A nanobody against a 4Fe-4S Mo/W bis-MGD-type domain-containing protein

The surface covered by the starting nanobody was a largely hydrophobic helical face, with lysines at one end and a short strand alongside. It belonged to a 4Fe-4S Mo/W bis-MGD-type domain-containing protein from Synergistota, of which the sequence shown may be a single domain. All structures and binding effects described here were computed, and none was measured.

Target sequence: MIEKEFTCVVCPNGCSIKVGYEEGTPPKLISAEGARCPRGKSWAKQEIENPMRTFSSSVIVSGGDFLEASVRLTKPIPLAKIFEVMAEIKKIRLAAPLAIGDVVLANPAGTETEVIVTRNVPVKRQAL

Starting nanobody: QVQLVESGGGLVQAGDSLRLSCAASGRTFSIIFMAWFRQAPGKEREFVAAIFWSGGRTYYADSVRGRFTISKDNAKNTVNLRMNSLKSEDTAIYYCAALVEVELSGGQLLDSELYWGQGTQVTVSS

Modelled complex:
Amino acid sequence: MIEKEFTCVVCPNGCSIKVGYEEGTPPKLISAEGARCPRGKSWAKQEIENPMRTFSSSVIVSGGDFLEASVRLTKPIPLAKIFEVMAEIKKIRLAAPLAIGDVVLANPAGTETEVIVTRNVPVKRQAL
Amino acid sequence: QVQLVESGGGLVQAGDSLRLSCAASGRTFSIIFMAWFRQAPGKEREFVAAIFWSGGRTYYADSVRGRFTISKDNAKNTVNLRMNSLKSEDTAIYYCAALVEVELSGGQLLDSELYWGQGTQVTVSS
């Protein structure tokens, strides 16, 4: 059994939660002590057994006023899948124009999230 | 606003060892994890290894487990990759990546942002 200490972020108290867990795929929570409410225990279980994360990134754009477009996930994904999703996003090459909300990758690594554009990238303007 | 700088790449012979380093710098940020990916010519970029800053949990691709070791230096915001028993199949550009939390203007919410380095070439000759 492995022990770890978290600072709970669910409420303003910032409880120090001492958890015991077993290594595995996924890890299994065995105990959680120090939480002042049930939400802290549930949060610690999530962080041990199936941590979820979201993020923003950028992708390469051709033919646009900008060389890159910002992107983000539309919902959090399991941490266990994050490295596969990172690799999929890094392969994306886009052509202008791009609009905010354009879906550029759907269901990466089976995660049922989307990768969407978060900035407009108009077609590159020619000097007159 | 976070910059990743890789170092330690080069040309080595099969069976040799090599150590890669990547340092994160920039404005105020907290590292969630740092990772190494690699891309061989004509192939897709693939995961190699990762280390989480909190707790130091590590992950490895099956192809490198037992040969490569990822480690961190919290004080320097640096991740290292010790590569032992190198094979010609390990030839690739190695990229550092980091997931960080940065403070938003006004200090309201932390946002997670993924950064990549420029890459360092590792060439393993037989």

Residues are numbered sequentially along each chain, without an antibody numbering scheme. The binder's Phe33, Phe37, Phe47, Ala50, Phe52 and Tyr59 surrounded the target's helical Phe83, while its CDR3 ran beside target residues Phe55 to Ser57.

The first trial made S112V in CDR3, where the binder's serine lay against target Phe55 and shared a backbone hydrogen bond with target Ser56. The predicted interaction suffered greatly. No reliable complex emerged, perhaps because a branched, nonpolar side chain fitted poorly where the two backbones met.

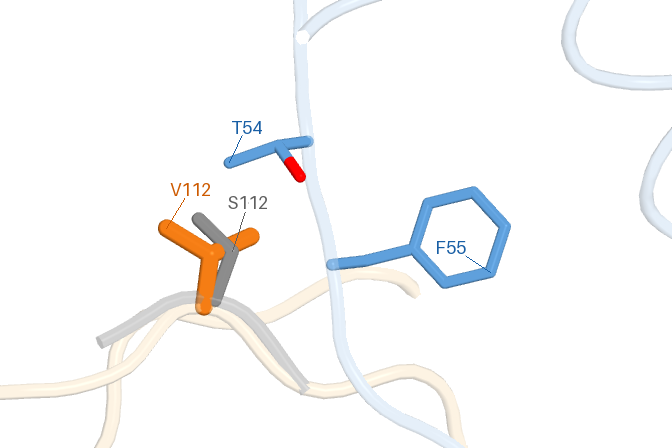
S112V overlaid on the earlier pose near Thr54 and Phe55, with the old side chain gray, the new one orange and target residues blue. Only one of the repeated predictions is pictured each time, with dashes for its possible hydrogen bonds; the text goes by what most predictions agree on, which may be fewer bonds.

The second trial, F33I, replaced a CDR1 ring that touched the target's Ile82, Phe83 and Met86. The mutation was expected to weaken binding. The variant could not be placed with confidence; isoleucine is hydrophobic too, but its shape may have suited the helix less well.

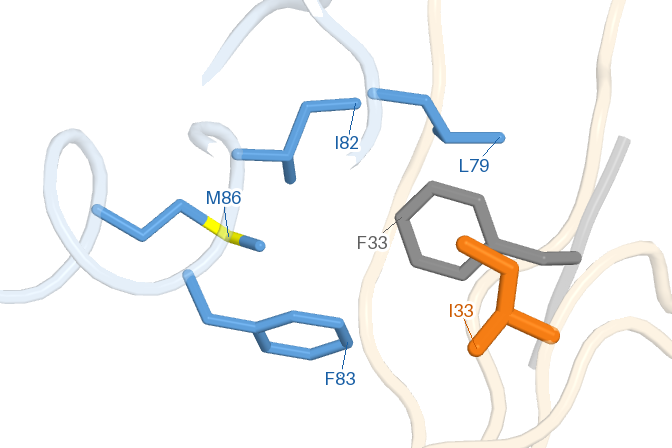
F33I beside target Leu79, Ile82, Phe83 and Met86.

F52G, in the third trial, removed a CDR2 side chain resting on target Leu79 and Phe83. It was predicted to be worse than the running best, still the starting design. Its binding position was uncertain, and the backbone freedom of glycine may have loosened CDR2.

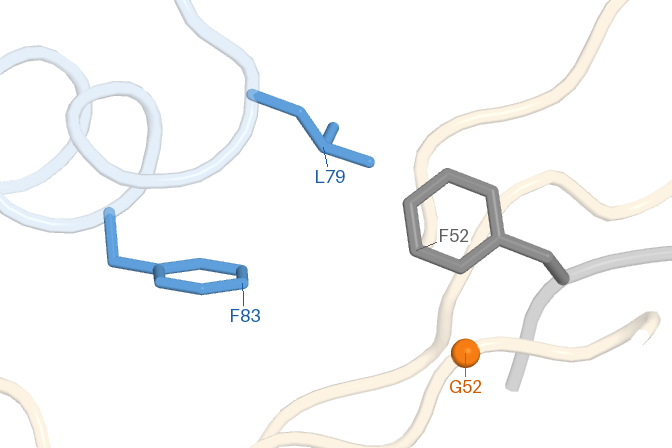
F52G beside target Leu79 and Phe83.

The fourth trial enlarged a CDR1 alanine that only grazed target Phe83. With this mutation, A35V, the modelled binder held the target less firmly. No dependable arrangement was found, suggesting little room for two more methyl groups.

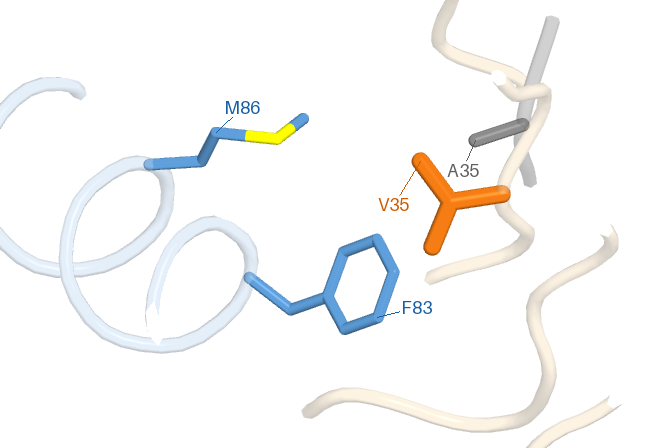
A35V near target Phe83 and Met86.

The fifth trial, F33A, took away the ring that met target Ile82, Phe83 and Met86. The binder was expected to bind about as tightly as before, and the mutation was not kept. The pose changed, with Ala33 touching only Phe83. The ring therefore seemed dispensable if the binder could settle differently.

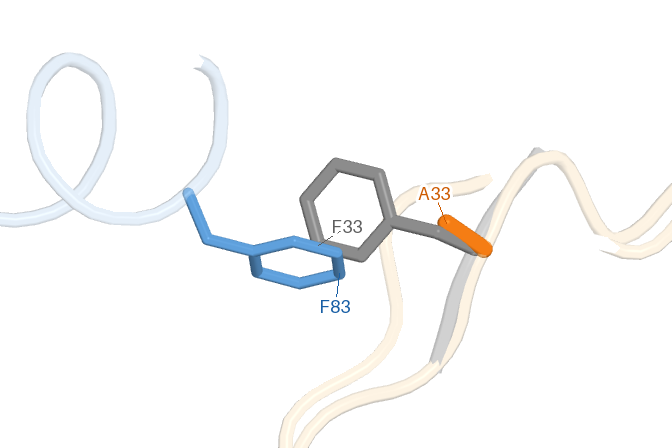
F33A near target Phe83, with the old binder overlaid on the new pose.

In the sixth trial, F33L put leucine in place of the same ring and its helix contacts. The computed interaction suffered, and no convincing complex formed. Possibly leucine and isoleucine could neither mimic the flat ring nor permit the shift that alanine allowed.

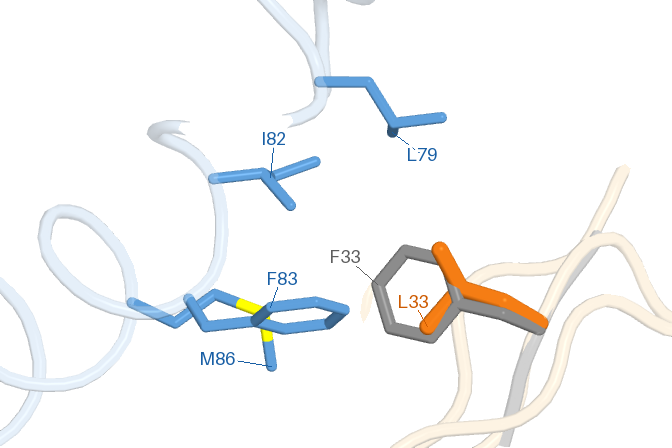
F33L overlaid on the earlier pose, beside target Leu79, Ile82, Phe83 and Met86.

The seventh trial made A97W at a CDR3 alanine in faint contact with target Met86. This was expected to weaken binding severely. The model gave no trustworthy placement, probably because the large indole could not be accommodated.

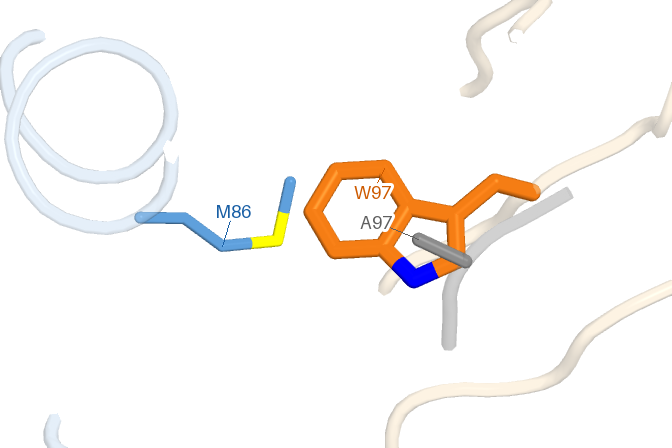
A97W near target Met86.

The eighth trial, S112A, removed the hydroxyl from the serine adjoining target Phe55 and Ser56. The prediction was worse than for the running best, and the pose was unresolved. Since alanine adds no bulk, crowding alone could not explain this position; the hydroxyl may have helped to organize the loop.

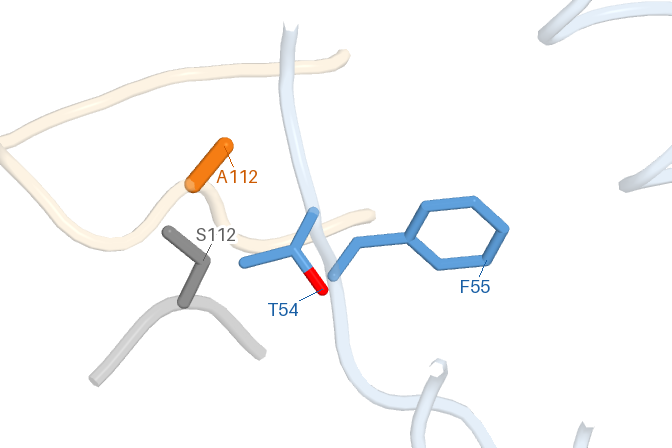
S112A near target Thr54 and Phe55.

The ninth trial reversed the charge of a CDR3 glutamate that merely brushed target Ser56. With E113R, the binder was predicted to hold the target more firmly, and this variant became the running best. Arg113 touched Ser56 just as lightly, so the contacts did not explain the gain.

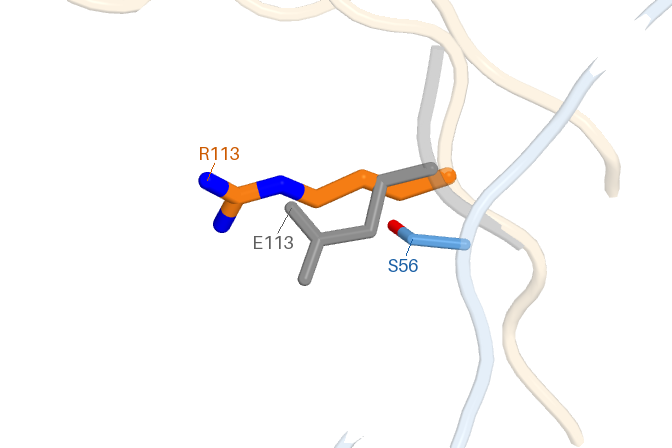
E113R near target Ser56.

The tenth trial combined Y59I, at a CDR2 tyrosine lying on target Phe83, with R113Q, at the arginine skimming target Ser56. The binder was expected to bind less tightly. Ile59 scarcely reached Phe83, while Gln113 settled against Ser56. The binder's Ala35 gained contact with Phe83, and its Ser112 lost contact with Phe55. Losing the ring, the charge or both could have been responsible.

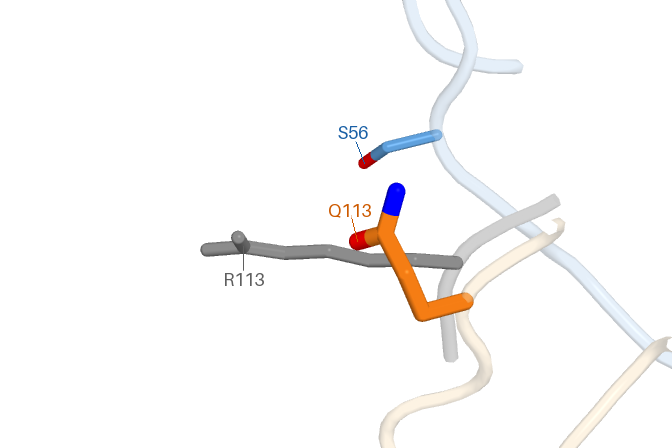
R113Q near target Ser56.

The eleventh trial repeated S112V, now with Arg113 present, at the serine that met target Phe55 and Ser56. The predicted interaction suffered heavily. Again no reliable complex emerged, so the neighboring arginine apparently did not make valine tolerable.

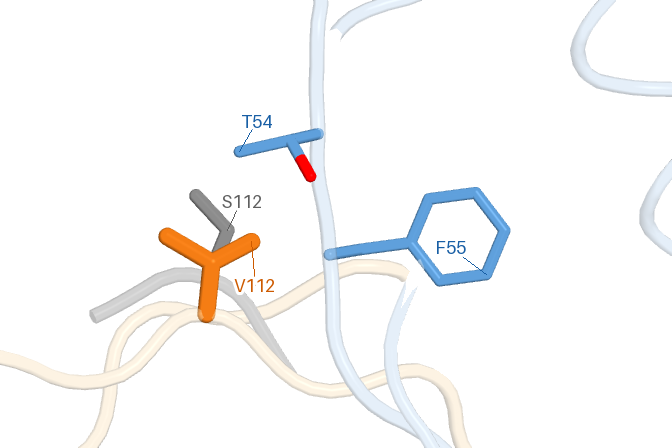
S112V near target Thr54 and Phe55.

The twelfth trial, A50V, enlarged a CDR2 alanine sitting directly against target Phe83. It was expected to weaken binding sharply. The binder had no well-defined placement, suggesting that this alanine, like Ala35, left space that the target's ring needed.

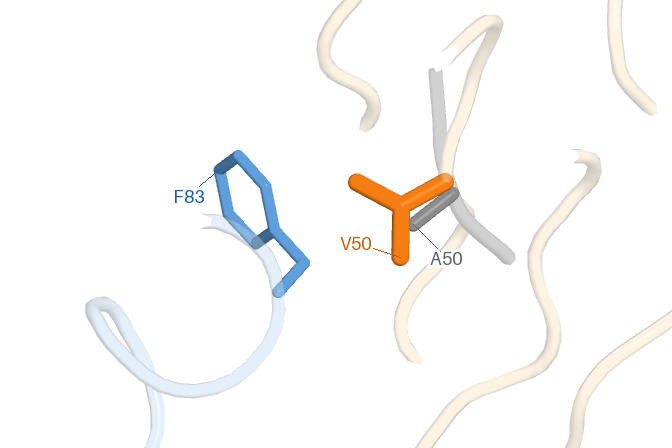
A50V beside target Phe83.

The thirteenth trial paired S112A with R113Q, altering the serine that touched target Phe55 and bonded to Ser56, and the arginine that grazed Ser56. The pair was predicted to be worse than the running best. Ala112 kept the backbone hydrogen bond but lost the Phe55 contact, and Gln113 lightly touched target Ser56 and Ser57. The bond alone was apparently insufficient, although the two mutations' effects could not be separated.

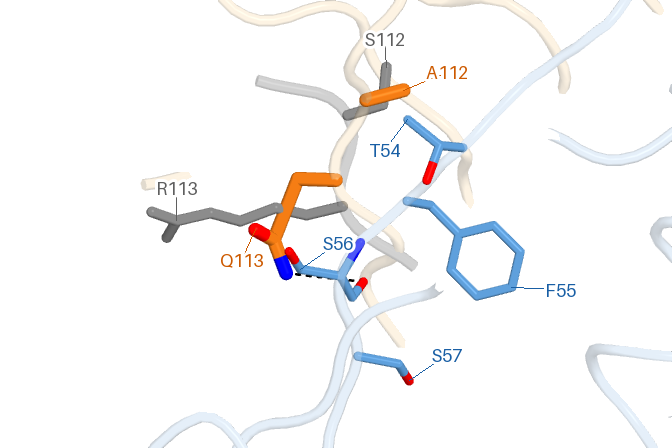
S112A and R113Q near target Thr54, Phe55, Ser56 and Ser57.

The fourteenth trial, F52M, put a flexible chain in place of the ring on target Leu79 and Phe83. The modelled binder held the target more firmly, and the mutation joined Arg113 in the running best. Met52 touched Leu79 but no longer Phe83. The binder's Phe33 and Tyr59 now reached Leu79 too, and its Gly55 backbone formed a hydrogen bond to target Lys4. Removing the ring may have let its neighbors settle closer, without the looseness of glycine.

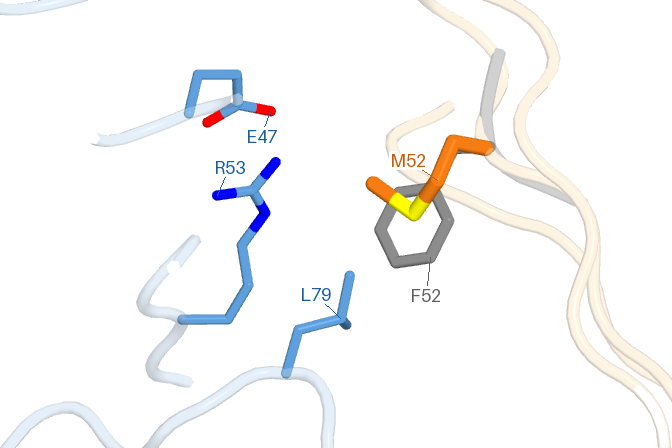
F52M near target Glu47, Arg53 and Leu79, with the old binder overlaid on the new pose.

The fifteenth trial made L114F in CDR3, where leucine nestled among target Phe55, Ser57 and Met86 and shared a backbone hydrogen bond with Ser56. The binder was expected to bind far less tightly. No credible pose remained; a rigid ring was probably too large for this niche between strand and helix.

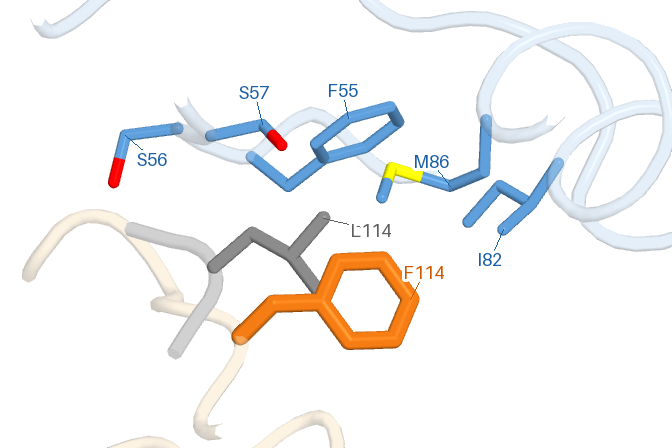
L114F among target Phe55, Ser56, Ser57, Ile82 and Met86.

The sixteenth trial combined M52A, at the methionine on target Leu79, with S54N, at a CDR2 serine just touching target Glu5 and Phe6. The predicted interaction benefited, and both mutations were kept. Ala52 made no lasting target contact, whereas Asn54 lay against Phe6 and Thr7 and formed a hydrogen bond to the Thr7 backbone. The binder's Arg57 left target Pro27, met Phe6 and bonded to the backbone of target Ile48, while the Gly55 bond to Lys4 disappeared. An amide suits an exposed strand edge, and alanine may have given the loop room to move, but neither mutation could be credited alone.

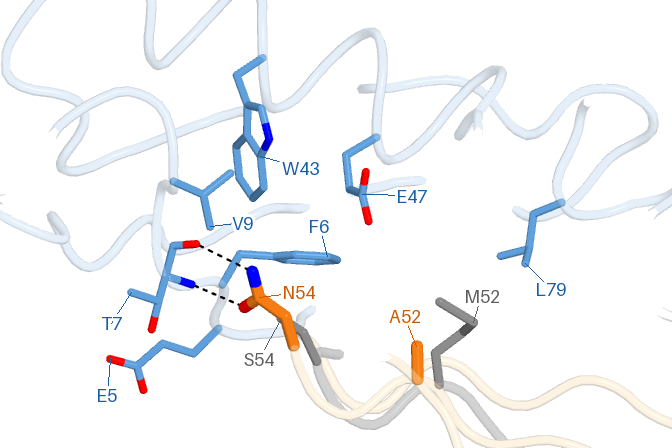
S54N and M52A near target Glu5, Phe6, Thr7, Val9, Trp43, Glu47 and Leu79.

This variant was the best overall, carrying E113R, F52A and S54N relative to the start. It was predicted to bind far better than the starting design, with a confidently modelled interface.

Final nanobody: QVQLVESGGGLVQAGDSLRLSCAASGRTFSIIFMAWFRQAPGKEREFVAAIAWNGGRTYYADSVRGRFTISKDNAKNTVNLRMNSLKSEDTAIYYCAALVEVELSGGQLLDSRLYWGQGTQVTVSS

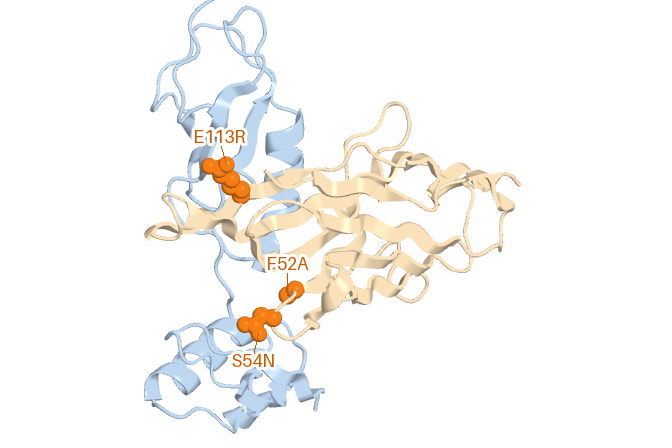
The final complex, with the target pale blue, the binder pale orange and side chains that differ from the start as orange spheres.

The predictions favored a binder that covered the target's Leu79, Ile82, Phe83 and Met86 with aromatic side chains, here Phe33, Phe37, Phe47, Tyr59 and Trp116, while keeping small alanines at binder positions 35, 50 and 97. Along the target's Phe55 to Ser57, they favored backbone pairing through Ser112 and Leu114, and arginine over glutamate at 113. In CDR2, methionine at 52 was preferred to phenylalanine, and alanine there together with Asn54 did better still. Polar contacts completed the modelled rim: Asn54 bonded to the target's Thr7 backbone, and the binder's Arg57 and Glu44 formed salt bridges with target Glu23 and Lys91, respectively, though neither bridge was tested by mutation. The predictions disfavored added bulk at the three small alanines, a ring at 114, glycine at 52, leucine or isoleucine at 33, and valine or alanine in place of Ser112.